Student: The target is a lipocalin-like domain-containing protein from Allomuricauda: MKKISWALALLIMVTFAACSSDDGPASQNRNMKYELTGNYSGEITVIYSDEGGNQQIAETSSLPWSKSVTIDGDVPVVVLGVGNSVTNPGNEGETTVLKIYSGKRVVEESSVTAISDGYMNFSITYEFD

The starting design is a 63-residue helical minibinder: DVEEFNRYYFEFLRNLLKNGGREAEEFYKKMRRLVKRNPPLKEQFEEFQEQAERLLRIFSRRQ

How does it sit on the target?

Tutor: It has no reliable placement. All structures and binding changes here come from computation, not measurement. Each variant carries swaps in the binder and is compared with the baseline, the best design so far.

Student: Describe the change in predicted affinity from Lys18 to Gln, in helix 1, where there are no dependable contacts to go on.

Tutor: Predicted affinity rises, and this becomes the baseline. The binder now settles into a pose, though Gln18 only grazes target Gln55, too little to explain the gain.

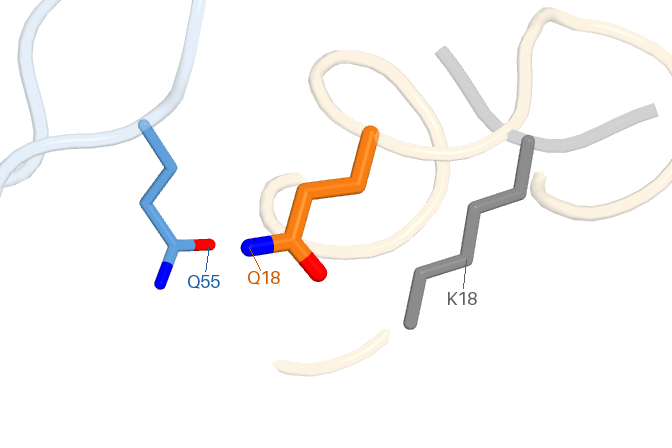
Lys18 to Gln near target Gln55, with the old side chain gray, the new one orange and target residues blue. Dashes in these pictures mark polar contacts in a single prediction; the description keeps to bonds found in a majority of the models.

Student: Pro40, in helix 3, brushes target Ile115 and Ser116. How does binding shift, if at all, with Pro40 to Lys?

Tutor: Predicted binding shifts downward, and the pose becomes uncertain. Such faint contacts don't reveal why.

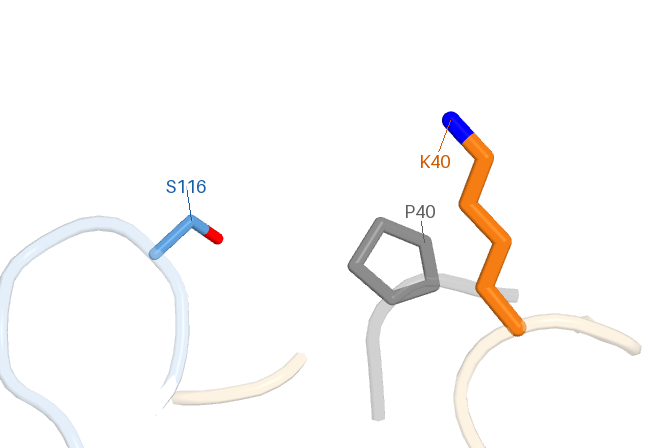
Pro40 to Lys, with target Ser116.

Student: Ile58, also in helix 3, rests on target Val77 and Glu127. Does Ile58 to Leu hurt binding?

Tutor: Yes, it hurts predicted binding, and no clear pose remains. Both residues are hydrophobic, so isoleucine's shape may matter.

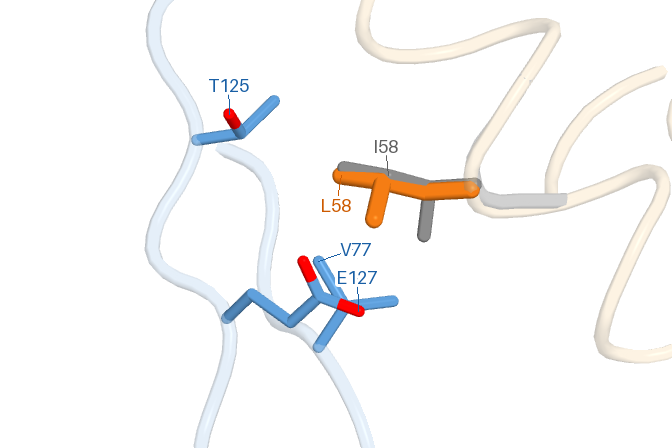
Ile58 to Leu, with target Val77, Thr125 and Glu127.

Student: Binder Glu3 lies against target Val86, Phe59 against target Val77 and Val79, and Arg62 against target Pro76. Describe the effect of combining Glu3 to Leu, Phe59 to Ile and Arg62 to Met.

Tutor: Predicted affinity falls, and the placement is unreliable. Taking the ring off the valines could contribute, but no swap can be singled out.

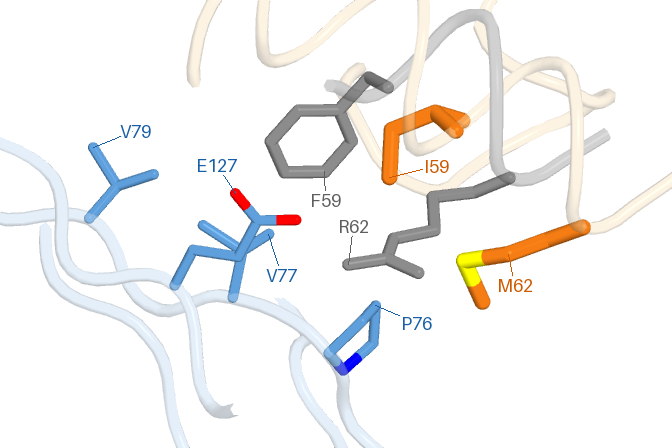
Arg62 to Met and Phe59 to Ile, with target Pro76, Val77, Val79 and Glu127.

Student: Phe5, in helix 1, leans on target Asn121. Can you tell me how binding responds to Phe5 to Leu?

Tutor: Computed binding shifts downward, with no settled pose. Perhaps leucine cannot replace the ring's broad surface.

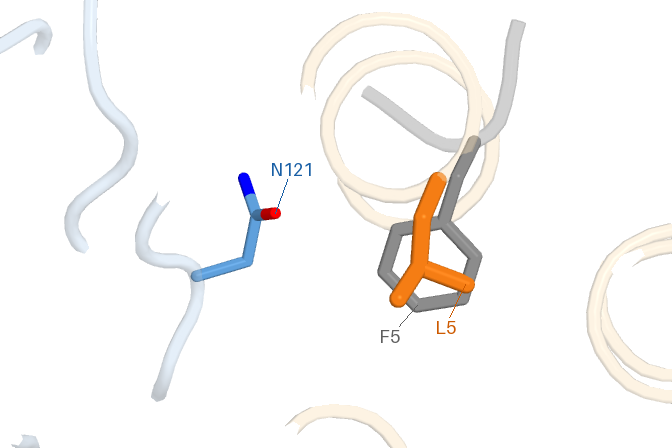
Phe5 to Leu, with target Asn121.

Student: Tyr9, in helix 1, contacts target Val82, Asn121 and Phe122, hydrogen-bonding to the Val82 and Phe122 backbone. Binder Leu17 meets target Gln55 and Val79, and Pro40 still brushes target Ile115 and Ser116. Does combining Tyr9 to Phe, Leu17 to Met and Pro40 to Lys hurt?

Tutor: No, it helps predicted binding greatly, and all three enter the baseline. Phe9 keeps the packing without the hydrogen bonds, Met17 reaches target Ile47, Ser49 and Gln55, and Lys40 stays marginal. Binder Glu3, Leu13 and Gln51 gain contacts with target Tyr119, Ser123 and Ile124, respectively. Since Lys40 alone is unfavorable, the helix 1 swaps probably improve the fit, though their shares are unknown.

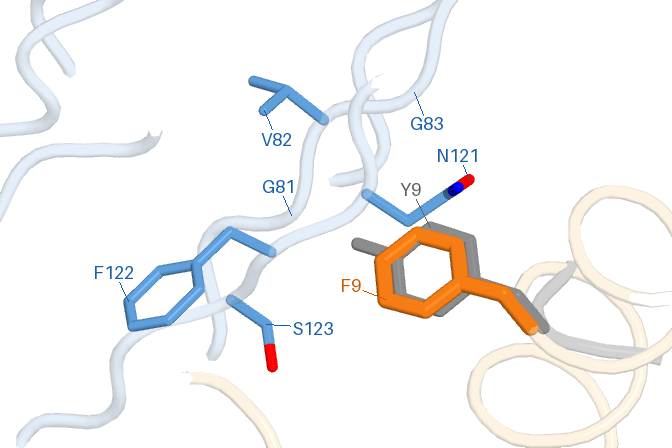
Tyr9 to Phe, with target Val82, Asn121, Phe122 and their neighbors.

Student: Glu47, in helix 3, just reaches target Phe122. Describe what Glu47 to Gln does to affinity.

Tutor: Predicted affinity rises, and the swap is kept. Gln47 lies against target Val112 and Thr113, hydrogen-bonding to the latter's backbone. Unlike glutamate, the neutral amide can donate a hydrogen bond, which may outweigh contacts lost by binder Glu3, Asn6 and Met17.

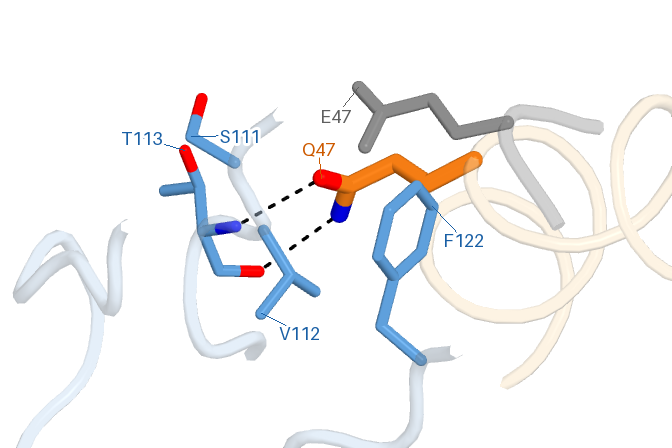
Glu47 to Gln, with target Ser111, Val112, Thr113 and Phe122.

Student: Phe59 covers target Val77 and Val79. How does binding shift, if at all, with Phe59 to Leu?

Tutor: It shifts sharply downward in the prediction. Leu59 makes no lasting contact, and binder Met17 loses target Ser49. A smaller aliphatic side chain seems unable to span those valines.

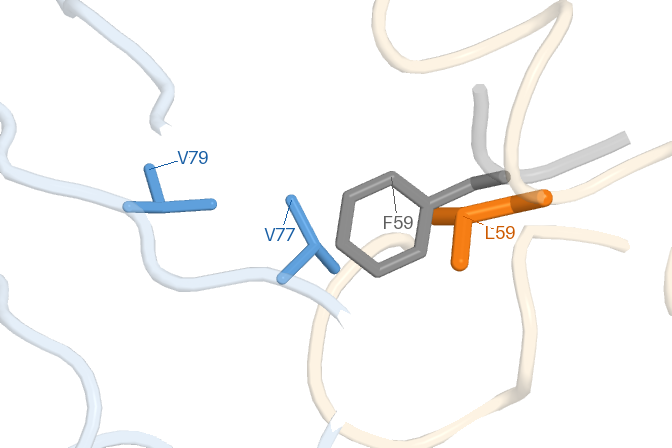
Phe59 to Leu, with target Val77 and Val79.

Student: Binder Asn6 hydrogen-bonds to target Asn121 and the Asn84 backbone, while Phe5 meets that same Asn121 and Phe59 the two valines. Do Phe5 to Glu, Asn6 to Glu and Phe59 to Ser together hurt?

Tutor: Yes, predicted binding suffers badly, and the binder cannot be placed with confidence. Lost rings, disrupted hydrogen bonds and added negative charge could all contribute.

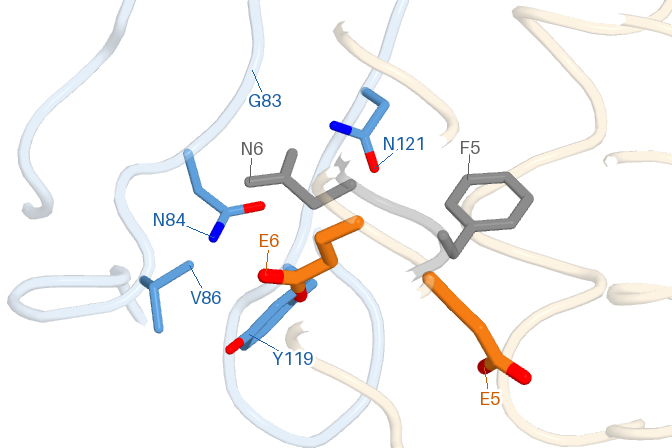
Asn6 to Glu and Phe5 to Glu, with target Gly83, Asn84, Val86, Tyr119 and Asn121.

Student: Phe9 sits against target Val82, Asn121 and Phe122. Describe the change with Phe9 to His.

Tutor: Predicted affinity falls steeply, leaving no trustworthy pose. Histidine's smaller, more polar ring probably suits this largely hydrophobic patch poorly.

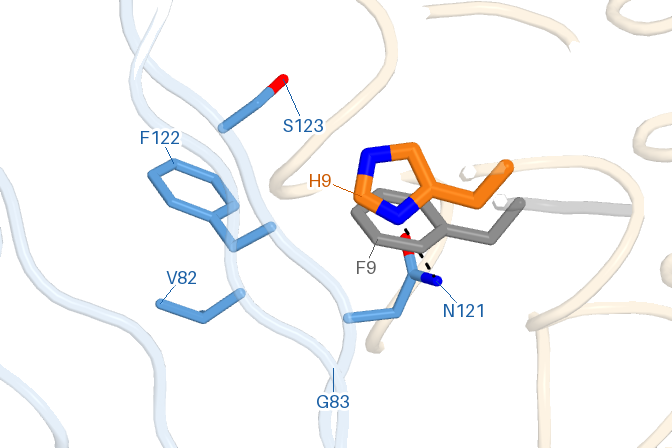
Phe9 to His, with target Val82, Gly83, Asn121, Phe122 and Ser123.

Student: Its neighbor Phe10 lies over target Thr45, Ile47 and Gly83. Does binding shift with Phe10 to Ser?

Tutor: Modelled binding shifts downward. Ser10 makes a backbone hydrogen bond with target Gln55, and helix 1 gains other contacts, but binder Arg54 loses its bond to the backbone of target Thr125. Glycine leaves room for a ring, and serine probably leaves that space empty.

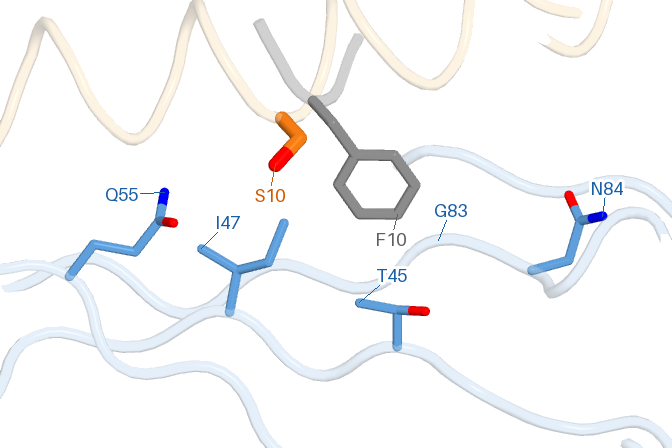
Phe10 to Ser, with target Thr45, Ile47, Gln55, Gly83 and Asn84.

Student: On that same patch, does Phe10 to Asp hurt?

Tutor: Yes, it hurts predicted binding. Asp10 retains only target Ile47. Binder Gln44 gains target Asn121, while Met17 loses target Ser49. A short, charged group appears to cover the patch poorly.

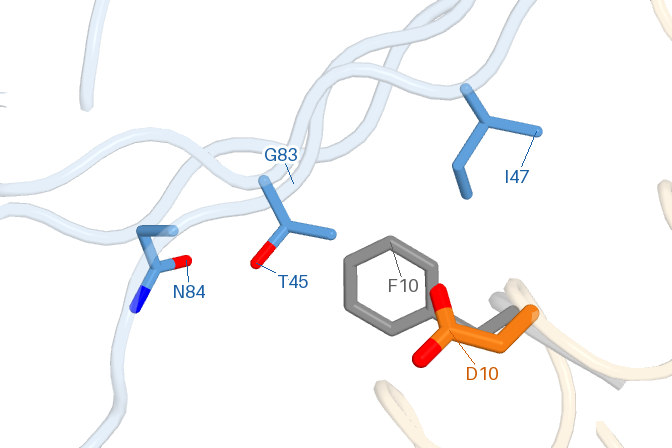
Phe10 to Asp, with target Thr45, Ile47, Gly83 and Asn84.

Student: Arg14, a turn along helix 1, presses on target Gln55. Describe the effect of Arg14 to Tyr.

Tutor: Predicted affinity rises, and Tyr14 joins the baseline. It only skims Gln55, while binder Val2 gains contact with target Asp117. The benefit may be indirect, since tyrosine's own contacts don't account for it.

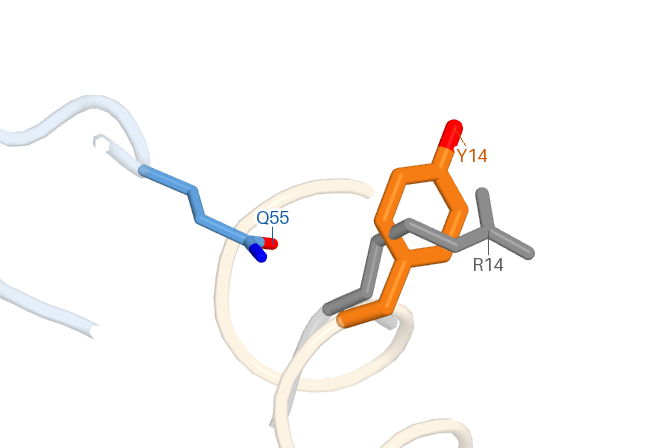
Arg14 to Tyr, with target Gln55.

Student: Phe10 still covers target Thr45, Ile47 and Gly83. How does binding shift, if at all, with Phe10 to Gln?

Tutor: Predicted binding shifts downward. Gln10 hardly reaches Ile47, and although binder Tyr14 and Gln18 gain contacts, Val2, Asn6 and Phe48 lose some. Even a longer polar side chain apparently cannot replace the ring.

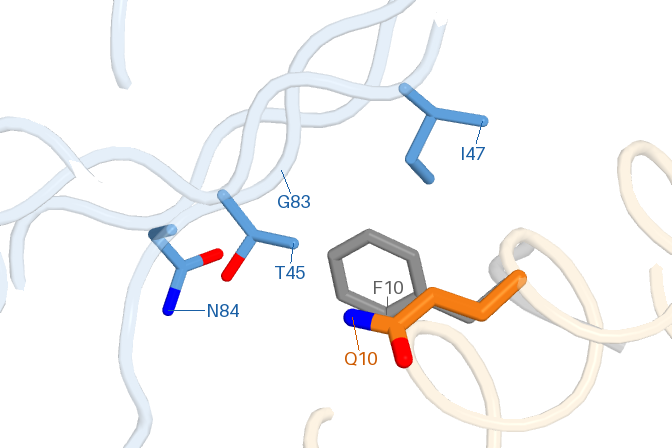
Phe10 to Gln, with target Thr45, Ile47, Gly83 and Asn84.

Student: Arg62, near the end of helix 3, touches target Pro76 and forms a salt bridge with target Glu127. Does Arg62 to Lys hurt?

Tutor: No, predicted binding is essentially unchanged, so the baseline stays. Lys62 has no persistent contact, suggesting this bridge adds little.

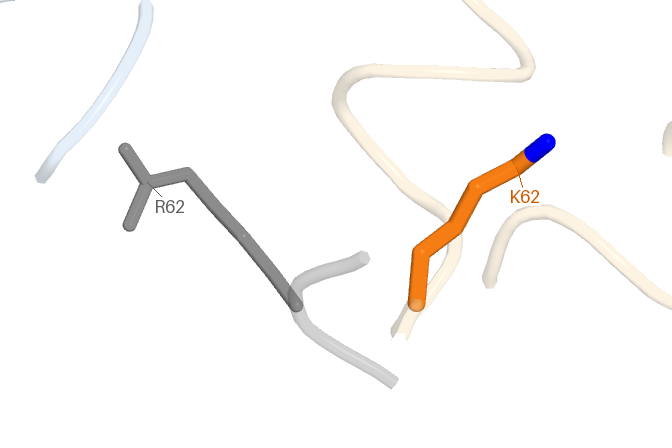
Arg62 to Lys, with no target residue near enough to show.

Student: Binder Val2 touches target Asp117 and Tyr119. Binder Gln44 meets target Ile115 and hydrogen-bonds to Asn121. Binder Arg54 forms a salt bridge with target Glu108 and bonds to the Thr125 backbone. Describe the combined effect of Val2 to Tyr, Gln44 to Val and Arg54 to Lys.

Tutor: Predicted affinity holds steady, and none is kept. Tyr2 lies on target Val86 and Tyr119 and hydrogen-bonds to target Asn84, Asn121 and the Met120 backbone. However, Val44 packs without a hydrogen bond, Lys54 scarcely reaches arginine's partners, and binder Asn6 and Gln47 lose contacts. Gains and losses plausibly cancel.

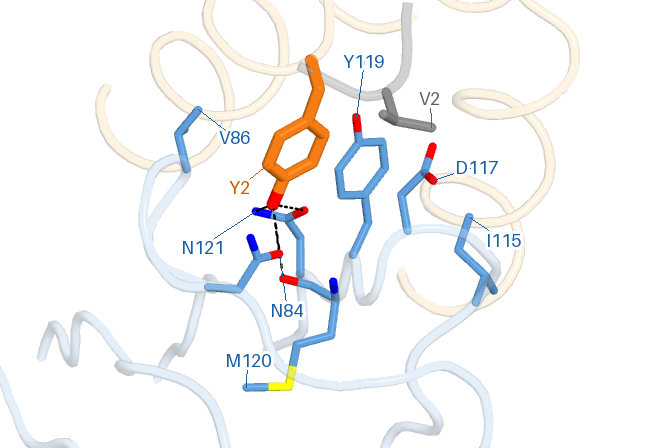
Val2 to Tyr, with target residues including Asn84, Val86, Asp117, Tyr119, Met120 and Asn121.

Student: Which design is best overall?

Tutor: The one carrying Phe9, Tyr14, Met17, Gln18, Lys40 and Gln47. It has a confidently modelled interface and is predicted to bind far better than the start: DVEEFNRYFFEFLYNLMQNGGREAEEFYKKMRRLVKRNPKLKEQFEQFQEQAERLLRIFSRRQ

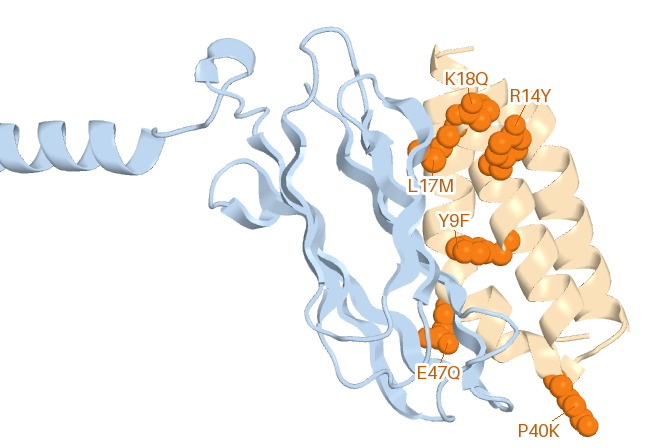
The final complex, with the target pale blue, the binder pale orange and side chains that differ from the start as orange spheres.

Student: What does this target want from a binder?

Tutor: The predictions favor two helices laying hydrophobic side chains across its strands. Phenylalanine suits three binder positions: 9 against target Val82 and Phe122, 10 over target Thr45, Ile47 and Gly83, and 59 on target Val77 and Val79. Binder Met17 extends the packing, and Phe5 and Ile58 are each preferred to leucine.

Around that core, they favor glutamine at 47, bonded to the backbone of target Thr113. Binder Asn6, Gln44 and Arg54 add polar contacts whose individual worth is untested. Gln18 and Tyr14 help for unclear reasons, and position 62 tolerates lysine.

Above all, the predictions argue against replacing the three interface rings with smaller, polar or charged side chains.